Target, a bacterial GIY-YIG domain-containing protein: MEWQPCVYILASRRHGTLYVGVTSNLIGRLIQHREGLIPGFTSRYGVHRLVWYDVADTMEAAIHREKQLKRWNRDWKLRLIEEHNPGWDDLALGLGLPPVKESDT

Starting binder, a nanobody: QVQLQESGGGLVQAGGSLRLSCAASGYLDGLVFMGWYRQAPGKEREFVAAINRDGDALYADSVKGRFTISRDNAKNTVYLQMNSLKPEDTAVYYCAALLLEGRRFKVYWGQGTQVTVSS

Backbone model:
């Protein structure tokens, strides 16, 4: 099922641990992360708050953007997030999901 | 800008069925999907089902196989057929429309319709 190609960044908290991902279904992917159905980094470190995303025209474009962002150093990612989300708000609220609990990490 | 009107809620016995309807009106450019969320007393709102413009559907695991979402593109209306209802399905059901406005998603909500499933 194809919805909208997106690249996204999750955070454990303001200026916390970051995770870059790509999906064609952002709502479904966020639910999976929140329910712990995606084993690995995000579940291990509680990285669940949606702090940034960008819609792409194709999955190929989204994947290219994801790879680009994964090569960026942390300061560049922080600037990217803060350009349009200086408060590090949980953007998942705009998708109808409740806020996530704050992580210790 | 976007208005959503739900109907079809009510009281039903466990094992029964209900069909919810939601009609969308207003400025619908950028509409990505329409769907349903629900909120039971004392719980957080949870996703139930959604359907995009192409008719592709997504369901929460808790309702898969029992609920079916469909749409009538000509009327900008979605329907939620709820079969094999359980008391755990008791909640206020909210219609939602997700629009892509620029590079950001925005959700619009209906007023909600009560579904009560008695044992």
């Amino acid at each position: 099922m194809e919805w909208q190609p997106c690249v996204y960044i999750l955070a454990s908290r303001r200026h916390g641990t970051l995770y870059v991902g790509v999906t064609s279904n952002l709502i479904g992917r966020l639910i999976q992360h929140r329910e712990g159905l995606i084993p690995g980094f995000t579940s291990r470190y509680g990285v669940h708050r949606l702090v940034w995303y960008d819609v792409a025209d194709t999955m190929e474009a989204a994947i290219h953007r994801e790879k680009q962002l994964k090569r960026w150093n942390r300061d560049w990612k922080l600037r990217l997030i803060e350009e349009h989300n200086p408060g590090w708000d949980d953007l998942a609220l705009g998708l109808g999901l409740p806020p996530v609990k704050e992580s210790d990490t | 800008q976007v208005q959503l009107q739900e109907s079809g809620g009510g009281l039903v016995q466990a094992g029964g069925s209900l069909r919810l309807s939601c009609a969308a009106s207003g400025y619908l450019d950028g509409l990505v999907f329409m769907g349903w969320y629900r909120q039971a007393p004392g719980k957080e709102r949870e996703f139930v089902a959604a359907i995009n413009r192409d008719g592709d559907a997504l369901y929460a695991d808790s309702v898969k196989g029992r609920f079916t979402i469909s749409r009538d593109n000509a009327k900008n209306t979605v329907y939620l057929q709820m079969n094999s209802l359980k008391p755990e399905d008791t909640a206020v059901y909210y219609c939602a429309a997700l629009l892509l406005e620029g590079r950001r998603f925005k959700v619009y909500w209906g007023q909600g319709t009560q579904v009560t499933v008695s044992s």

The site comprises the target's N-terminal segment (M1–C6), a strand (W52–V55), a helical surface around I27 and I31, and a helix end and loop (G94–P99). Initially, the binder's CDR3 lies against the strand and target L95, CDR1 meets target Q4 and I27, and CDR2 meets target W3, with framework residues alongside.

Numbering is sequential along each chain, not by antibody convention. Target residues are marked as such; all others are the binder's. Each trial modifies the parent, the best design so far. None of these binders has been made or assayed; all structures and outcomes are computed.

In trial 1, the N52V/R104K variant, modelled with the target, seems to bind about as well as the parent, which is retained. N52 rests against target W3, whereas V52 only grazes target M1 and E2. K104 loses arginine's packing and hydrogen bond with target Y53, so these contacts appear dispensable here.

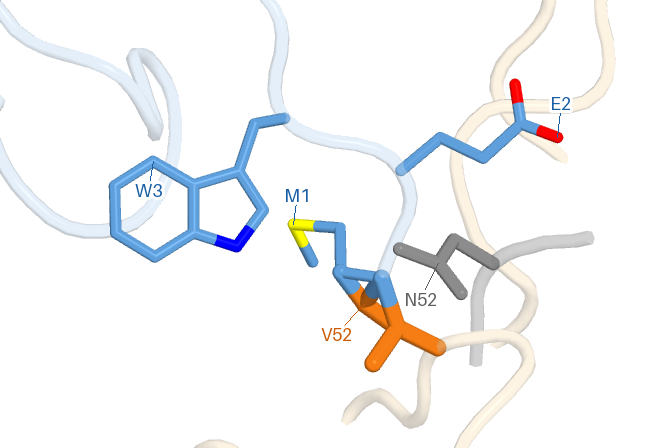
N52V near target M1, E2 and W3, with the old side chain gray, the new one orange and target residues blue. Each close-up shows one of several predicted models, with close polar atoms joined by dashes; the description keeps to bonds found in a majority of the models.

Trial 2, L98K with R104G, is a large predicted regression from the parent. L98 and R104 lie against target L95 and Y53, respectively, and the variant cannot be placed reliably. A charge beside leucine and a more flexible CDR3 could both contribute.

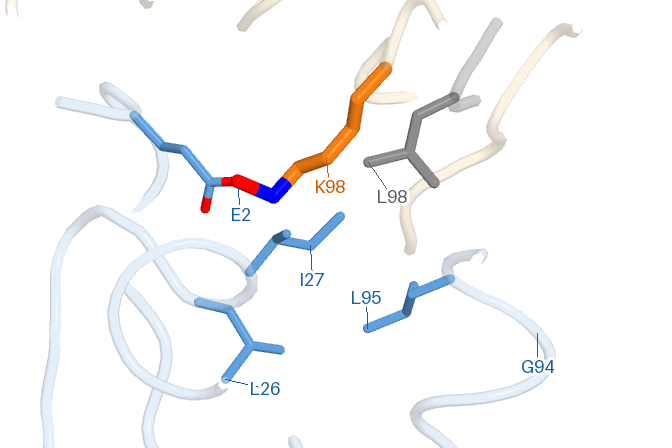
L98K with target I27, G94 and L95.

The L58H/V107W variant of trial 3 is predicted to bind far worse. L58 is peripheral, but V107 contacts target L95 and shares a backbone hydrogen bond with target G94. No dependable complex emerges; tryptophan may be too bulky for this close approach.

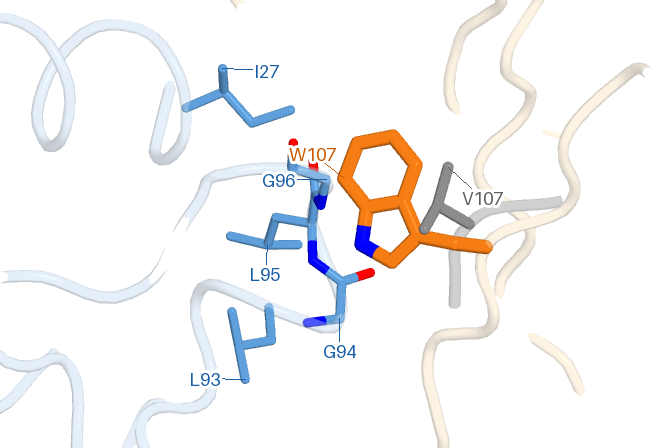
V107W, superposed on the parent, with target G94, L95 and G96.

Relative to the parent, F105N with V107E (trial 4) gives a far poorer predicted binder. The F105 ring sits among target Q4, C6, L26, Y53, V55 and L95. The new contacts are uncertain, but an amide and a carboxylate would be poor partners for this largely nonpolar surface.

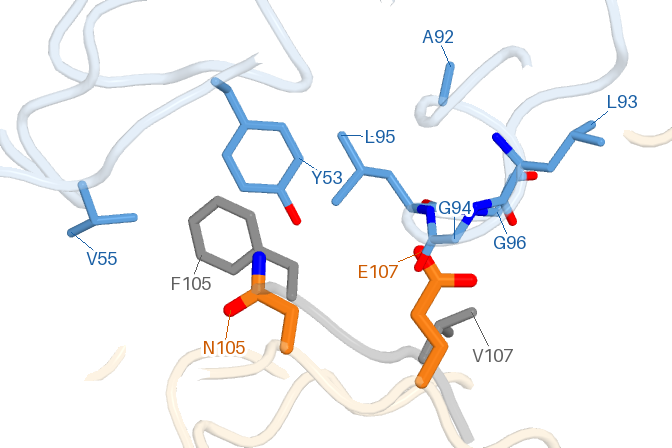
F105N and V107E, superposed on the parent, with target Y53, V55 and L95.

In trial 5, F105R with V107I is expected to render binding far weaker. Both original residues touch target L95, and the variant has no well-defined placement. Isoleucine is a conservative change, so suspicion falls on the charged arginine, although neither is tested alone.

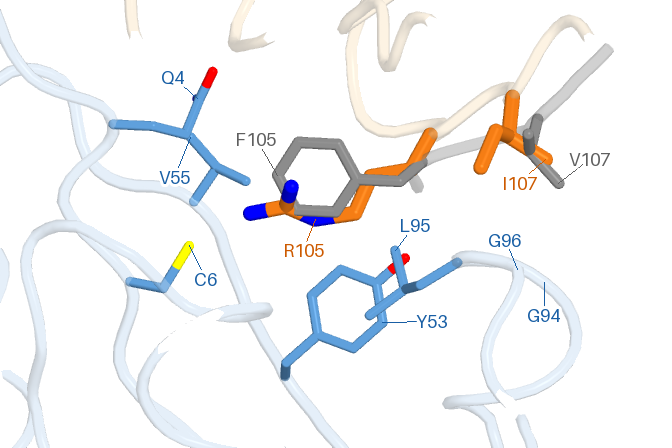
F105R and V107I with target C6, Y53, V55 and L95.

With A57F and V107Y in trial 6, predicted binding suffers greatly. Aromatic rings replace small side chains at the edge of target W3 and against target L95. Crowding at either is plausible, but the model is too uncertain to show it.

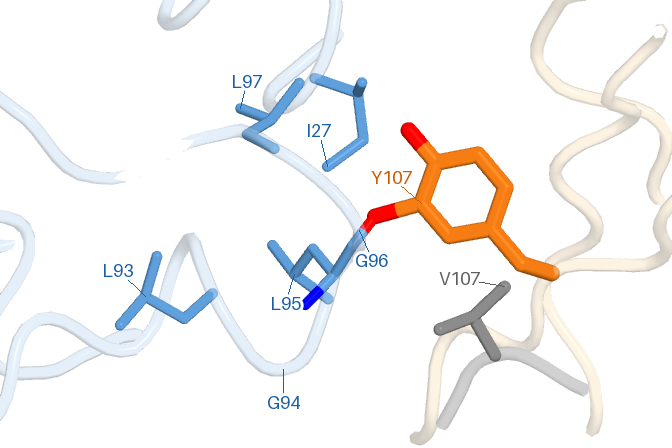
V107Y with target I27, G94, L95 and G96.

The F33L/N52E variant, modelled in trial 7, appears a weaker binder. In the parent, F33 meets target I27 and N52 meets target W3; the replacements' contacts are unresolved. Leucine offers less surface, and glutamate might be repelled by target E2.

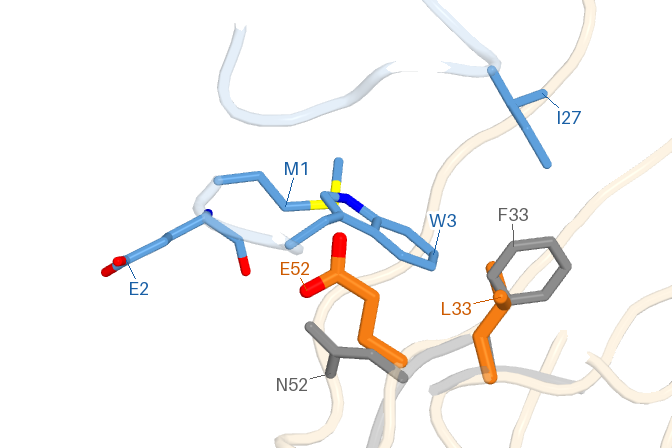
F33L and N52E, superposed on the parent, with target E2, W3 and I27.

Trial 8, F105N with V107Y, marks a steep predicted decline from the parent. No reliable arrangement is found. The pair removes the ring that spans target Y53, V55 and L95 and adds one near target G94, which apparently cannot stand in for it.

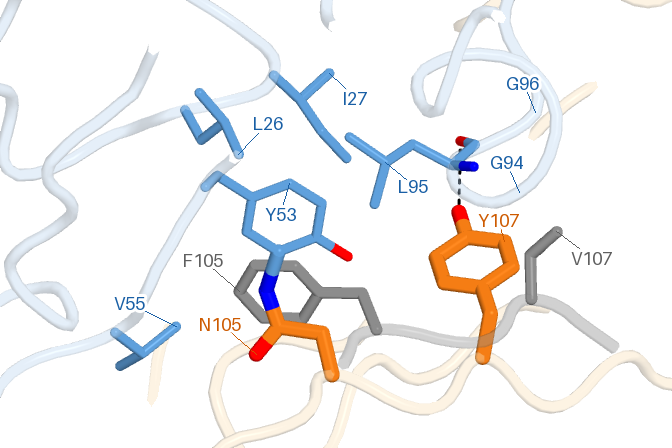
F105N and V107Y with target Y53, V55, G94 and L95.

The D56N/F105N variant of trial 9 is computed to bind worse. Its geometry is uncertain, but D56 only brushes target W3, making loss of the F105 ring the likelier cause. The drop is smaller than in trials 4 and 8, suggesting that replacing V107 carries its own cost.

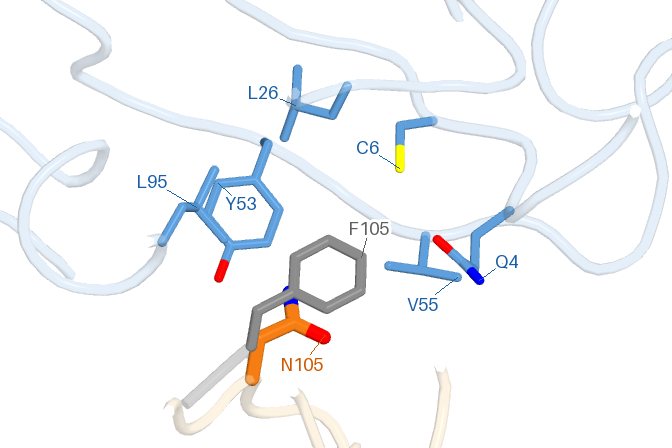
F105N, superposed on the parent, with target C6, L26, Y53 and V55.

Compared with the parent, N52G with L58N (trial 10) makes a poorer predicted binder. N52 lies against target W3, while L58 lightly touches target W3, N25 and G28. The variant cannot be positioned with confidence; it may leave the target's tryptophan less well covered.

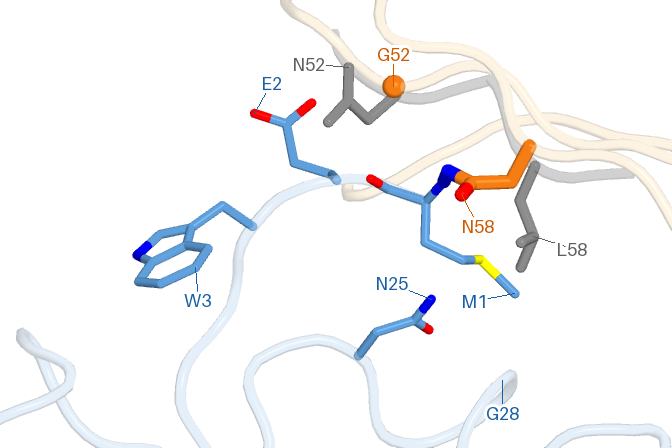
L58N and N52G with target W3, N25 and G28.

In trial 11, D56I with F105E is expected to weaken binding severely. D56 is marginal to target W3, whereas F105 fills a hydrophobic patch where a carboxylate would be costly to bury. This is an inference, as no trustworthy complex is obtained. The starting design remains the parent.

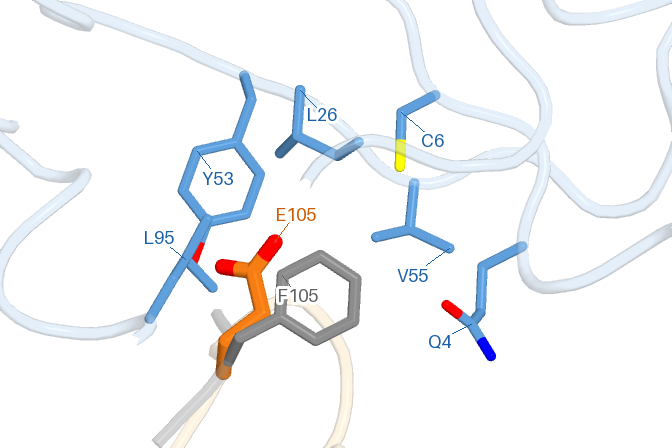
F105E, superposed on the parent, with target C6, Y53, V55 and L95.

With D54R and R104M in trial 12, predicted binding improves. Binder D54 has no stable contact, whereas R54 hydrogen-bonds to the backbone of target E2. M104 still lies against target Y53 but loses the hydrogen bond. The new bond, or removal of an acid near target E2, may help, though the substitutions are not separated. Both are carried forward.

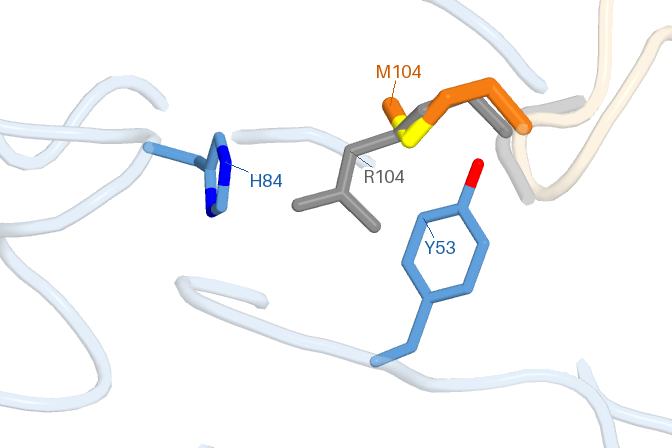
R104M with target Y53 and H84.

The D56G/F105I variant of trial 13, modelled in the complex, seems weaker than this new parent. D56 now rests on target M1 and W3, whereas glycine only skims the latter. I105 keeps the backbone hydrogen bond and contacts with target Y53, V55 and L95, but misses target Q4, C6 and L26. V32 and V107 gain packing while L98 loses it. Hydrophobicity without the ring's reach may be insufficient.

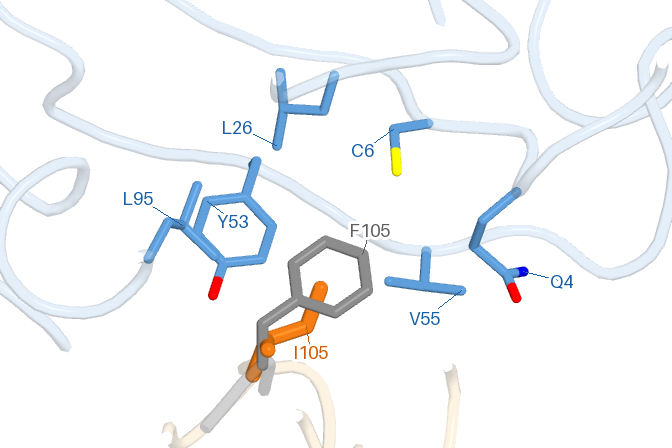
F105I with target Q4, C6, L26, Y53, V55 and L95.

Trial 14, A57T with L98F, is a predicted improvement on the parent. Position 57 stays at the fringe of target W3, while F98 keeps target L95 and also reaches target I27. Bridging these nonpolar residues is the likelier explanation, although it is not isolated. Elsewhere, V32 gains target Q4, R103 gains packing with target D54 and a backbone hydrogen bond with target V55, and F105 loses target L26. Both substitutions are kept.

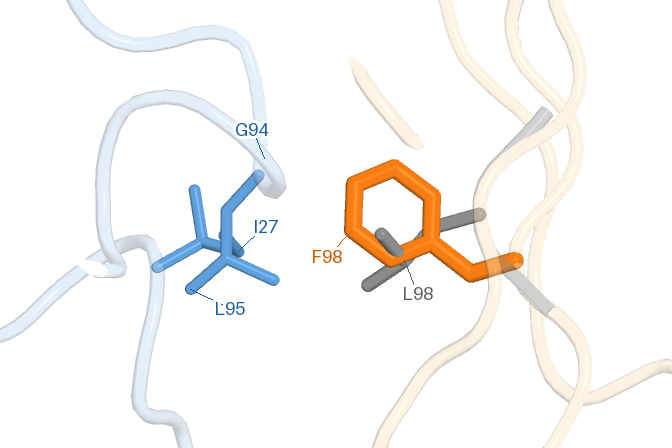
L98F with target I27, G94 and L95.

The F33I/F105K variant of trial 15 is predicted to bind much worse. It removes one ring now lying against target W3 and another from the patch around target Y53. Its contacts cannot be assigned, but the result resembles those with other charges at 105.

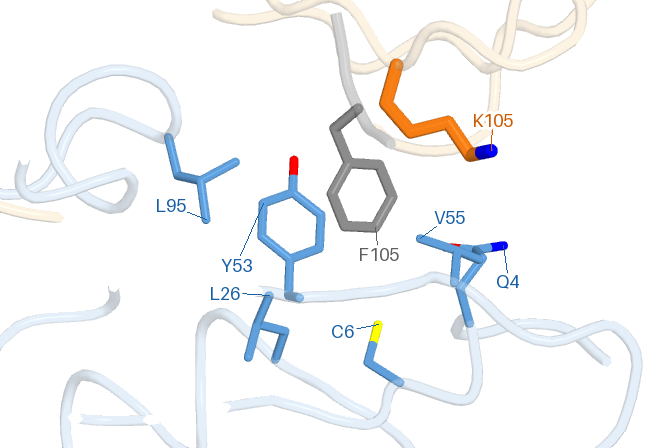
F105K, superposed on the parent, with target C6, Y53, V55 and L95.

Relative to the parent, T57F with V107W (trial 16) yields a far poorer predicted binder, with no settled orientation. As in trial 6, large rings replace small residues beside target W3 and L95, again suggesting limited room at one or both positions.

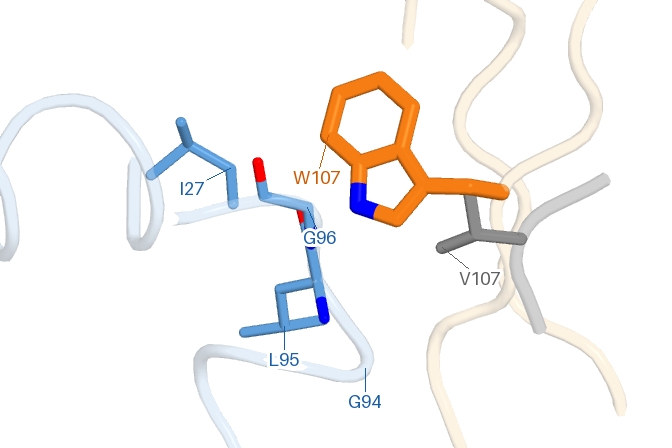
V107W with target I27, G94, L95 and G96.

In trial 17, R54G with M104R is expected to render binding far stronger. R54 by now only brushes target E2, and G54 is similarly marginal to target M1. R104 keeps methionine's packing on target Y53, restores the hydrogen bond to its backbone, and adds a salt bridge to target D54 that the starting design's R104 lacks. These polar contacts plausibly contribute, as may glycine's flexibility. Both substitutions pass into the parent.

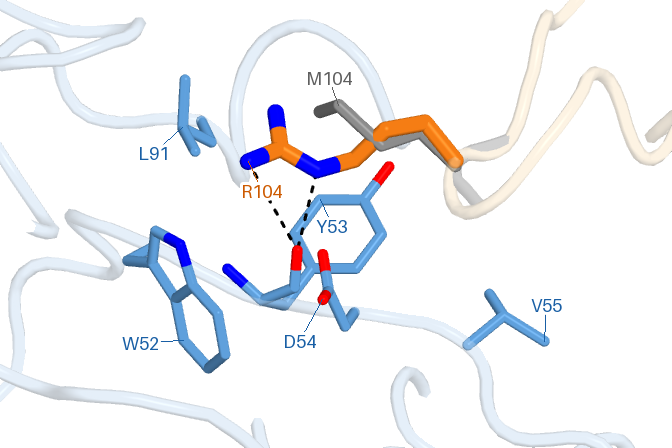
M104R with target W52, Y53, D54 and V55.

With G54A and R104W in trial 18, predicted binding is essentially unchanged, and the parent stands. W104 loses the salt bridge but retains the interactions with target Y53 and reaches target H84. A54 and R45 gain hydrogen bonds to the backbones of target M1 and G96, respectively. These gains may offset the loss.

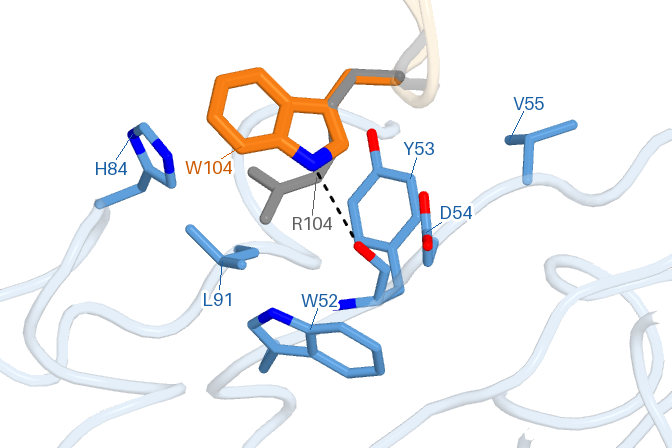
R104W with target Y53, D54 and H84.

The F33L/F105W variant, modelled in trial 19, appears a far weaker binder. L33 still meets target W3, and W105 keeps phenylalanine's contacts while adding target L26. Y37 and E44 also gain packing, with target L95 and P99. The contacts do not explain the loss.

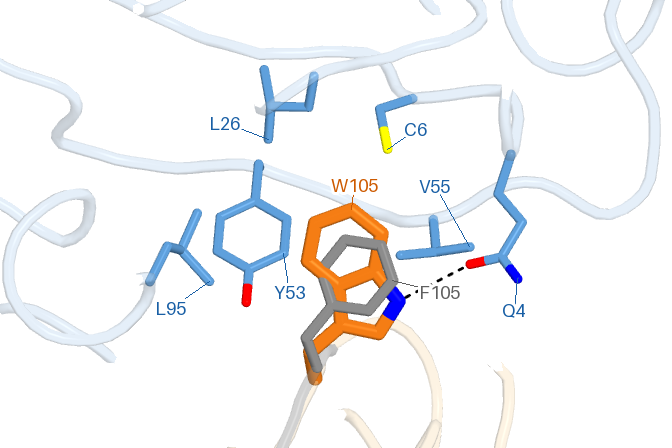
F105W with target Q4, C6, L26, Y53, V55 and L95.

The best design is that of trial 17: QVQLQESGGGLVQAGGSLRLSCAASGYLDGLVFMGWYRQAPGKEREFVAAINRGGDTLYADSVKGRFTISRDNAKNTVYLQMNSLKPEDTAVYYCAAFLLEGRRFKVYWGQGTQVTVSS

It differs from the start by D54G, A57T and L98F, has a confidently modelled interface, and is predicted to bind far better.

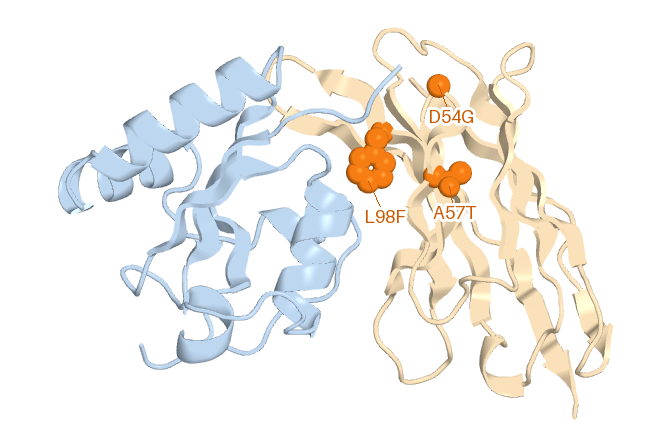
The final complex, with the target pale blue, the binder pale orange and side chains that differ from the start as orange spheres.

The predictions favor a binder whose CDR3 surrounds target L95 with fitted nonpolar side chains: phenylalanine at 105, reaching target Q4, C6, Y53 and V55; phenylalanine at 98, extending to target I27; and compact valine at 107. Beside them, R103 and R104 pair with target D54 and hydrogen-bond to the strand's backbone, although 104 also accepts other long or aromatic side chains. F33 and CDR2 cover target W3, with a small residue suiting binder position 54, while framework Y37, F47 and W109 complete the surface.

The predictions disfavor charged or polar residues at 105, lysine at 98, large rings at 107 and smaller side chains at 33. Even variants with isoleucine or tryptophan at 105 fare worse. Because every trial pairs two substitutions, these preferences are inferences, firmest at 105 and 107, where the pattern recurs with different partners.